# Editing a minibinder against a leaf beetle 52 kDa repressor-like protein

The surface this binder covers is a run of loops and short strands, with a little helix at one edge, where exposed hydrophobic side chains lie among lysines and arginines. It belongs to the 52 kDa repressor of the inhibitor of the protein kinase-like isoform X2 from Galerucinae, and the sequence may represent just one domain.

Target sequence: MVFKCCVNGCNNYNKDAQMHIFPKDRALYDIWINKIDREDLKVKPMDRVRKSYRICTIHFGSKARYVGLRNKSTLKCDAIPSLFPNTVHRREG

Starting binder, 84 residues: HFHFKMDEEFFEYIFKKLKNLKDSEKKYAKNQLKDLGEDAAENDEDAEELHLIIVDFLRLDFGFEFKDKKEEEELLNFVEKLKQ

Binder helix 3 crosses target H20, I21 and P23. Helix 2 and the loop after it face the target's N-terminus and its basic R50, K51 and R54, while helix 4 rests against target L69.

All structures and outcomes here come from a prediction model rather than measurement, so real binding may differ. Each variant is built from, and compared with, the best design so far, called the working design.

## D39A and E72M

With D39A and E72M together, computed binding goes down sharply. Binder D39 in helix 2 had formed salt bridges with target K51 and R54 and touched F3, while binder E72 in helix 4 lay against target G68 and L69. The variant cannot be placed reliably on the target. Losing the salt bridges is a plausible cause, but neither edit is tested alone.

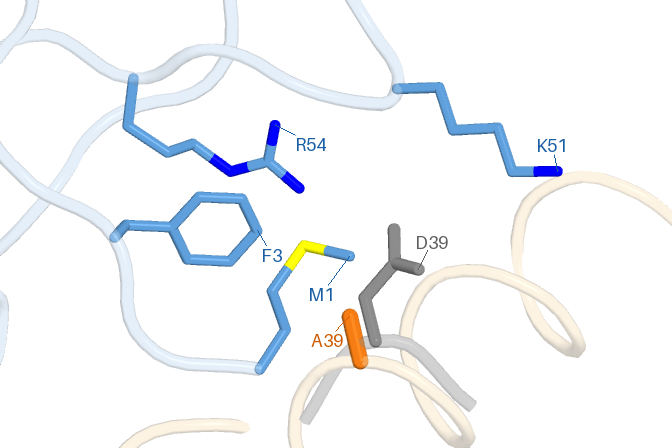
D39A near target M1, F3, K51 and R54, with the old side chain in gray, the new one in orange and target residues in blue. Here and below, any dashes link polar atoms that lie close in one sampled model; the text goes by what most predictions agree on, which may be fewer bonds.

## H51F

Computed binding goes up with H51F. The histidine in binder helix 3 only grazed target L69, and the phenylalanine has no consistent contact here. Binder D35 also loses its salt bridge to target K51, and binder D39 leaves F3, so the contacts don't explain the gain. A nonpolar ring may simply suit this part of the helix better. F51 joins the working design.

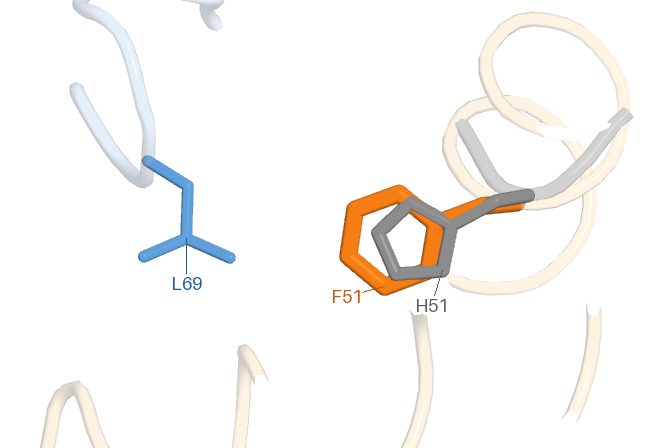
H51F shown with target L69.

## G63K and D68S

When G63K is paired with D68S, computed binding goes up. Both are binder loop positions. Glycine 63 hardly reached target C77, whereas lysine lies against it, probably using its long hydrocarbon stem. Position 68 makes no lasting contact as either residue. The added contact might help, but the gain belongs to the pair, and both are carried forward.

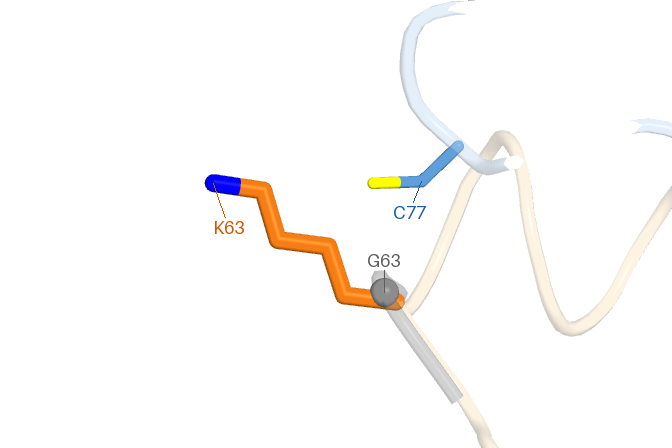
G63K shown with target C77.

## I53D

I53D sends computed binding far down. Binder I53 in helix 3 sat against target H20 and I21, while aspartate only brushes M19. Binder D56 also stops nestling against H20, and binder L60 leaves I21. A short, charged side chain probably cannot fill this nonpolar spot, and its neighbours seem to loosen as a result.

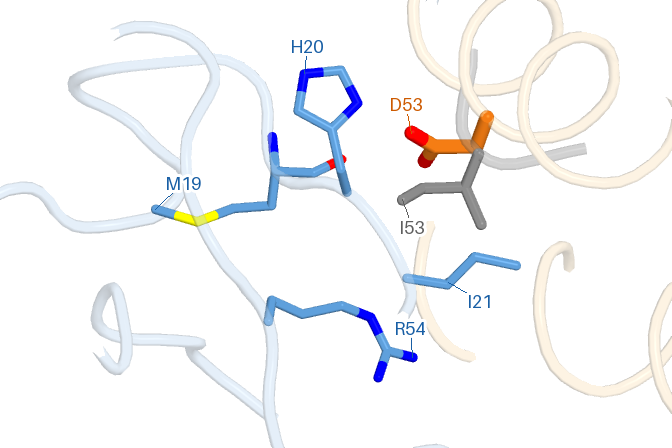
I53D among target M19, H20, I21 and R54.

## Q32E

With Q32E, computed binding goes down. In binder helix 2, glutamate turns a marginal contact with target R50 into a salt bridge, and binder L60 picks up target L75. However, binder D39 loses its bridge to R54, and L60 loses I21. The new ion pair apparently does not make up for the contacts it displaces.

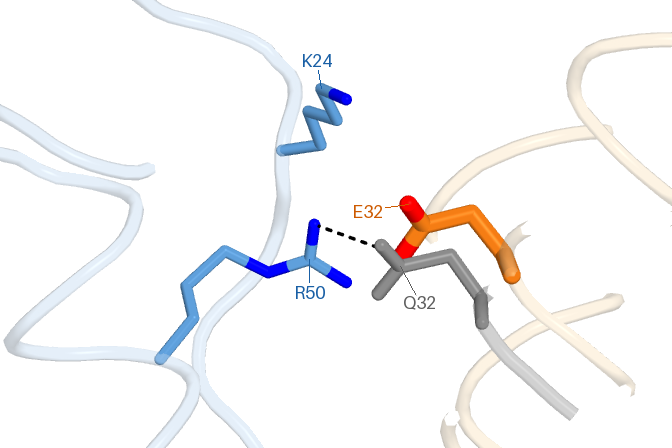
Q32E beside target K24 and R50.

## E45M and R59I

E45M and R59I together leave computed binding about level. Binder E45, in the loop before helix 3, rested on target F3, and methionine does not keep that contact. In helix 3, binder R59 lay against target Y66 and hydrogen-bonded to T74, whereas isoleucine meets C77.

Nearby, binder D56 moves its hydrogen bond from the backbone of target L75 to that of I21. Gains and losses may be cancelling, and neither edit is kept from this variant.

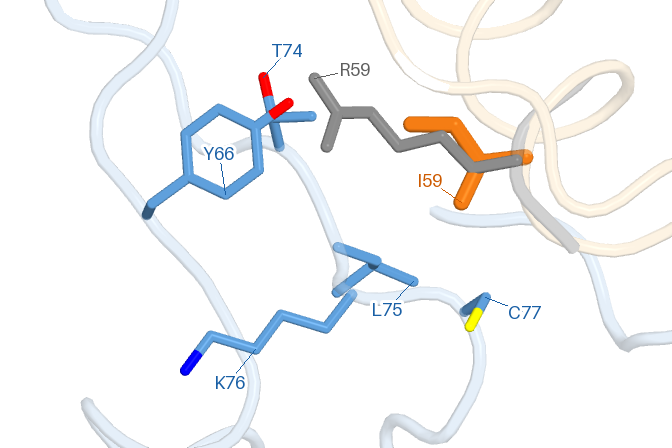
R59I with target Y66, T74, L75, K76 and C77.

## I53R

Computed binding goes down steeply with I53R. The binder loses isoleucine's fit against target H20 and I21, and the arginine ends up near target R54, positive against positive. Binder D39 loses its bridge to target K51, though binder N43 gains a hydrogen bond to the M1 backbone. Repulsion may add to the damage, but since aspartate also does badly, lost nonpolar packing is the likelier shared cause.

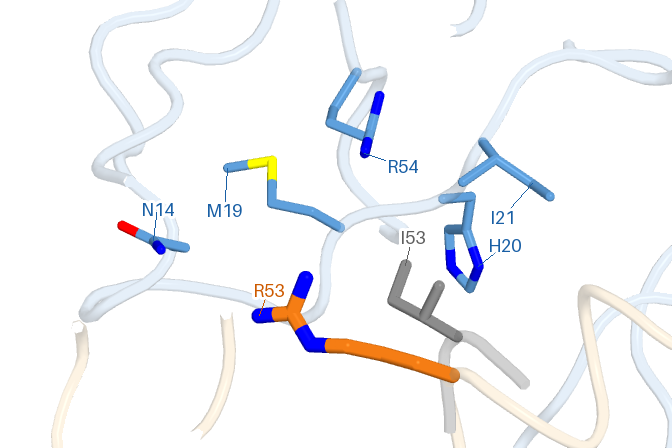
I53R surrounded by target N14, M19, H20, I21 and R54.

## E45R and K69V

The combination of E45R and K69V takes computed binding down a long way. Binder E45 had rested on target F3, and binder K69 in helix 4 only skimmed target L69. The model finds no dependable arrangement for this variant. An arginine could be unwelcome against such a basic surface, although the pair leaves the blame unassigned.

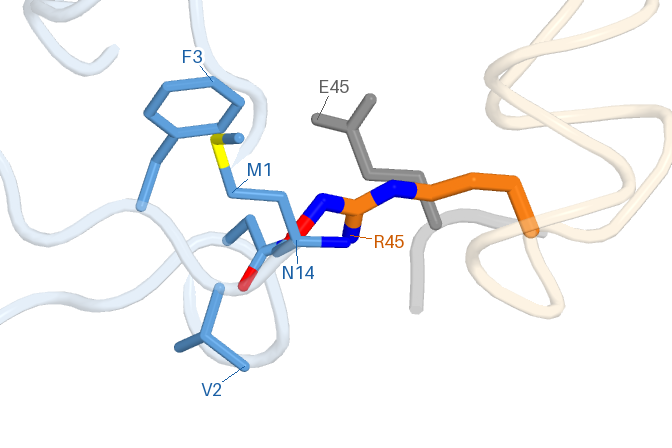
E45R near target M1, V2, F3 and N14.

## E45Y and K63G

For E45Y with K63G, computed binding goes down heavily. Tyrosine at binder position 45 keeps the contact with target F3 and adds N14, while returning binder position 63 to glycine nearly removes its contact with C77. Either the lost negative charge or the lost lysine could matter. Reaching more of the target does not guarantee a better prediction.

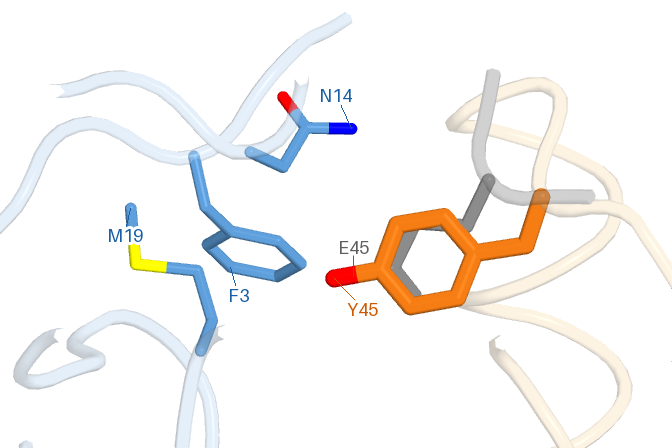
E45Y with target F3, N14 and M19.

## I53M and K69D

I53M plus K69D brings computed binding down sharply. Methionine at binder position 53 lies against target R54 instead of H20 and I21, and aspartate at binder position 69 loses the faint contact with target L69. K69D may contribute, but the result fits the other substitutions at 53 and hints that isoleucine's branched shape matters as well as its hydrophobicity.

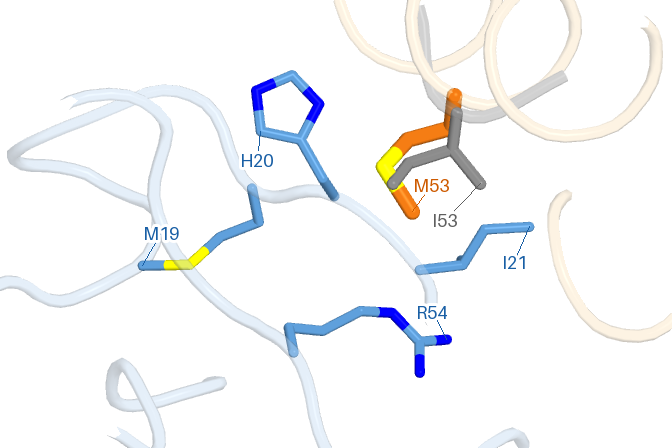
I53M among target M19, H20, I21 and R54.

## Y28D

Computed binding holds roughly steady with Y28D. Binder Y28 in helix 2 leaned on target K24 and hydrogen-bonded to R50, and aspartate keeps neither interaction. Binder Q32 takes up a hydrogen bond to R50, binder F51 meets L69, and binder L60 meets L75, which may compensate. The tyrosine looks replaceable, but with no gain it stays in the working design.

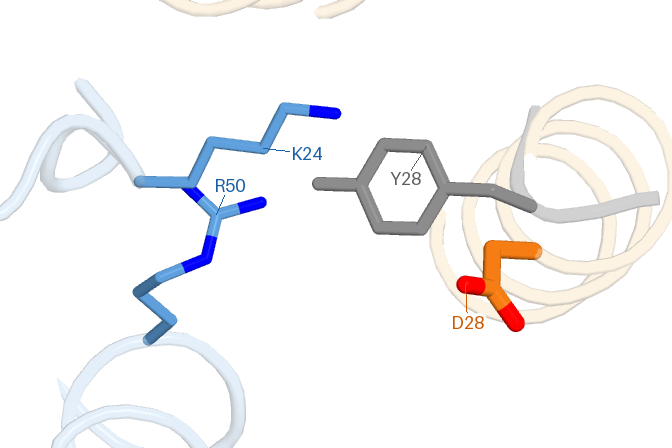
Y28D beside target K24 and R50.

## L60D

With L60D, computed binding goes far down. Binder L60 in helix 3 covered target I21, P23 and C77, and the aspartate variant has no trustworthy docked position. That patch is nonpolar, so a carboxylate would probably pay the cost of shedding water without finding a partner, while also giving up leucine's packing.

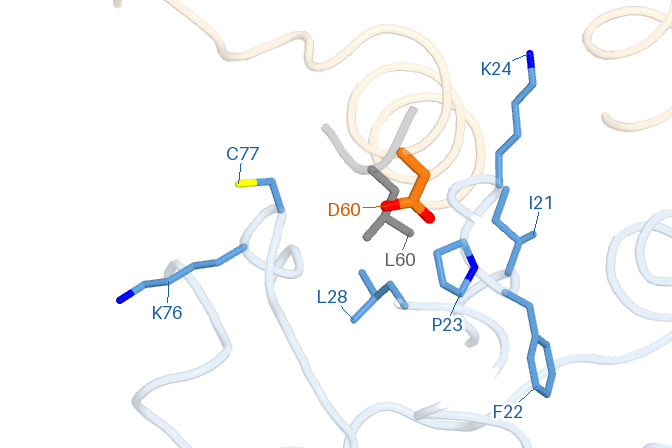
L60D with target I21, F22, P23, K24, L28, K76 and C77.

## R59I

On its own, R59I makes computed binding go up. Binder position 59 again trades target Y66 and the T74 hydrogen bond for contact with C77. Binder D56 settles against I21 and hydrogen-bonds to its backbone instead of L75's, and binder F51 reaches L69. Binder V55 leaves T74, and binder D39 loses its bridge to R54.

Isoleucine plausibly extends the nonpolar face beside binder L60 and removes a positive charge facing a basic target. I59 enters the working design. The earlier level result with E45M, made from the same parent, now suggests that the methionine cancelled this benefit.

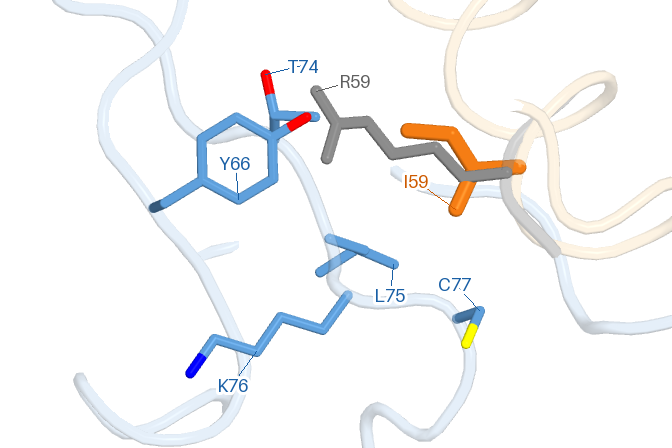
R59I shown against target Y66, T74, L75, K76 and C77.

## I53D with I59 in place

Repeating I53D on the updated working design, computed binding again goes down sharply. Aspartate gives up target H20 and I21 and finds no stable partner. Binder K63 gains contact with C77, but binder L60 loses it, binder N43 leaves V2, and binder E45 leaves F3. The spread of these losses suggests that I53 helps seat the whole binder.

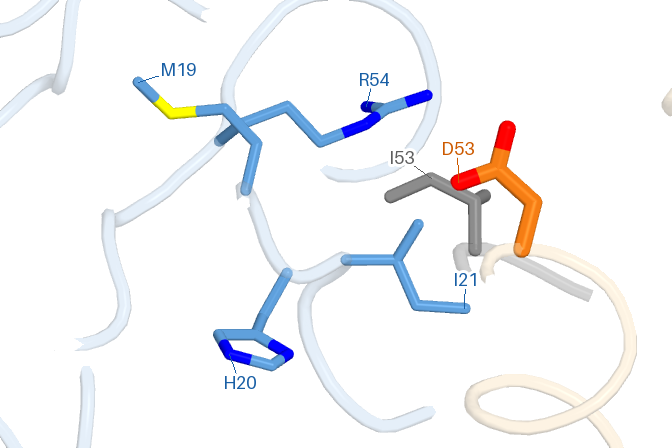
I53D near target M19, H20, I21 and R54.

## E73Y

E73Y leaves computed binding essentially unchanged. Glutamate and tyrosine at this position in binder helix 4 both lie against target L69. The larger ring finds no new partner, which suggests a tolerant site at the rim of the interface. E73 is retained.

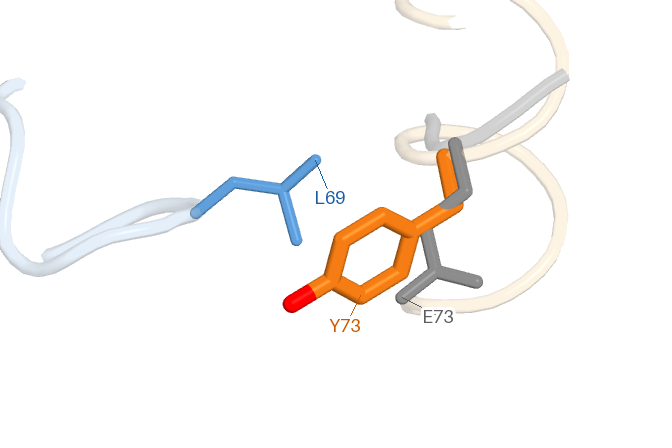
E73Y beside target L69.

## F51L

Computed binding goes down with F51L. In the current working design, binder F51 rests against target L69, and the smaller leucine does not hold that contact. Since phenylalanine also outperforms histidine, the position seems to favor a large nonpolar ring.

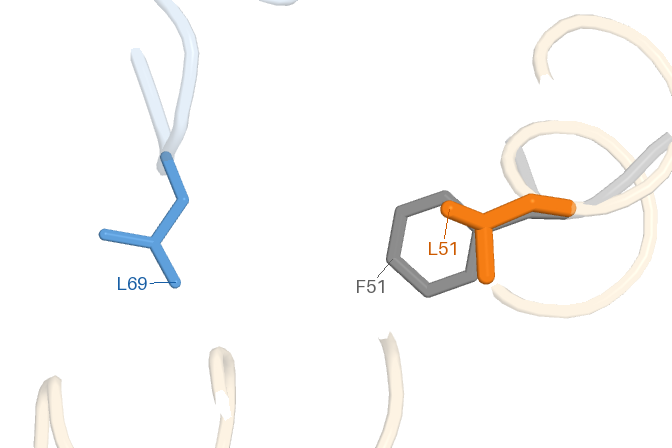
F51L shown with target L69.

## E42I

With E42I, computed binding goes down steeply. Binder E42 in helix 2 only grazed target M1, yet the isoleucine variant cannot be docked with any certainty. So slight a contact doesn't explain the drop. The glutamate may support overall charge complementarity, or suit the helix better than a β-branched residue.

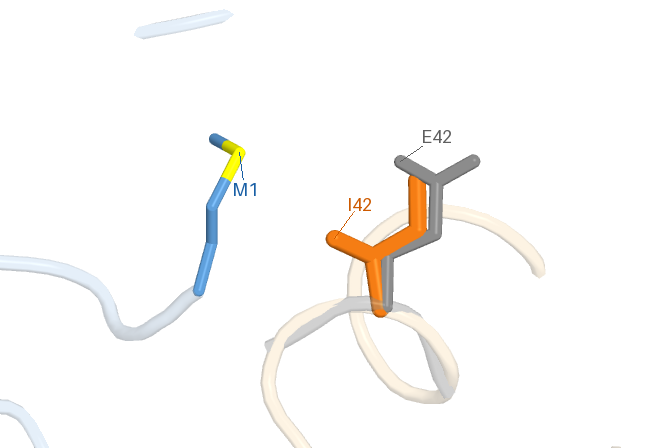
E42I near target M1, with the variant laid onto the earlier design's pose.

## E45K

E45K drives computed binding far down. Binder E45 had rested on target F3, and with lysine the model settles on no reliable complex. This edit reverses the charge right beside binder D44, which engages target K15. Together with the other variants at 45, it suggests that the loop benefits from staying acidic.

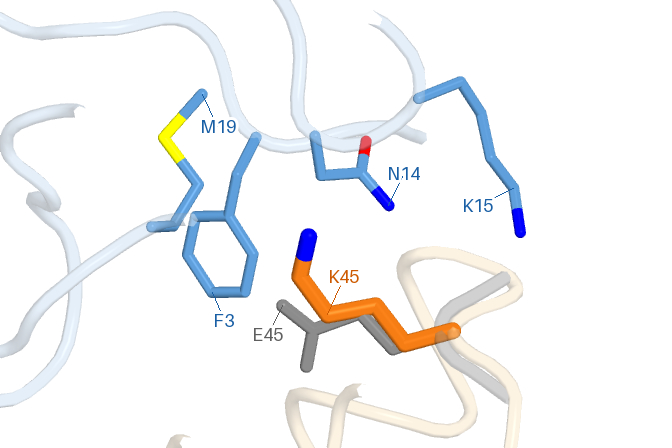
E45K with target F3, N14, K15 and M19, the variant being laid onto the earlier design's pose.

## Q32E and E45M

When Q32E and E45M are combined, computed binding goes down sharply. Binder E32 forms no lasting contact with target R50 this time, and binder M45 lets go of F3. Binder I53 loses H20, and binder L60 loses C77 while binder K63 gains it. Both edits looked unfavorable earlier, so each may contribute, and neither is kept.

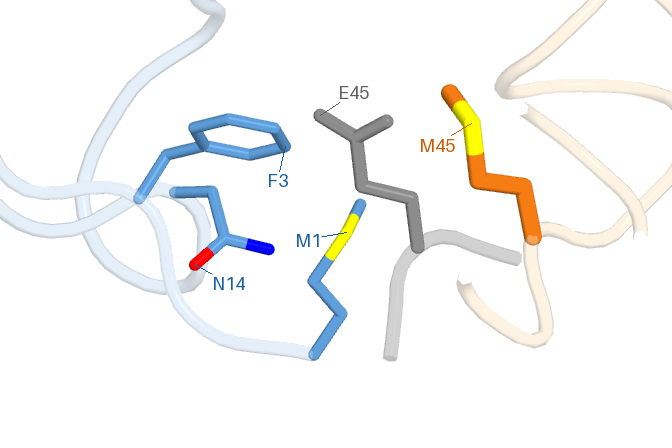
E45M near target M1, F3 and N14.

## What this target wants from a binder

The best design overall carries H51F, R59I, G63K and D68S. Its computed binding is far above that of the starting binder, and its interface is predicted with confidence.

Final sequence: HFHFKMDEEFFEYIFKKLKNLKDSEKKYAKNQLKDLGEDAAENDEDAEELFLIIVDFLILDFKFEFKSKKEEEELLNFVEKLKQ

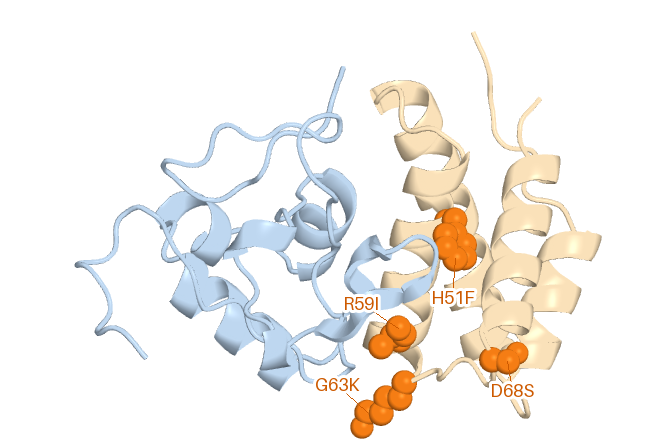
The whole final complex, with the target in pale blue, the binder in pale orange and side chains that differ from the start as orange spheres.

The predictions favor a nonpolar face on binder helix 3: isoleucine at 53 against target H20 and I21, leucine at 60 over I21, P23 and C77, isoleucine at 59 beside C77, and phenylalanine at 51 against L69. Within that face, binder D56 hydrogen-bonds to target H20 and the I21 backbone, though it is never varied. Binder K63 and S68 are supported only as a pair, and neither is a steady part of the final interface.

Around this core, the predictions favor acidic residues. Binder D39 pairs with target K51, E48 with R70 and K72, and D61 with R50, although none of these is tested alone. Glutamate is the best residue tried at binder positions 42 and 45, while positions 28 and 73 each tolerate a very different side chain.

The models argue against charge at binder position 53, aspartate at 60, a smaller side chain at 51, and replacing the glutamates that face the target's N-terminus, particularly E45 with a basic residue. They also give no reason to add a salt bridge at the edge, as with Q32E, if it disturbs the central packing.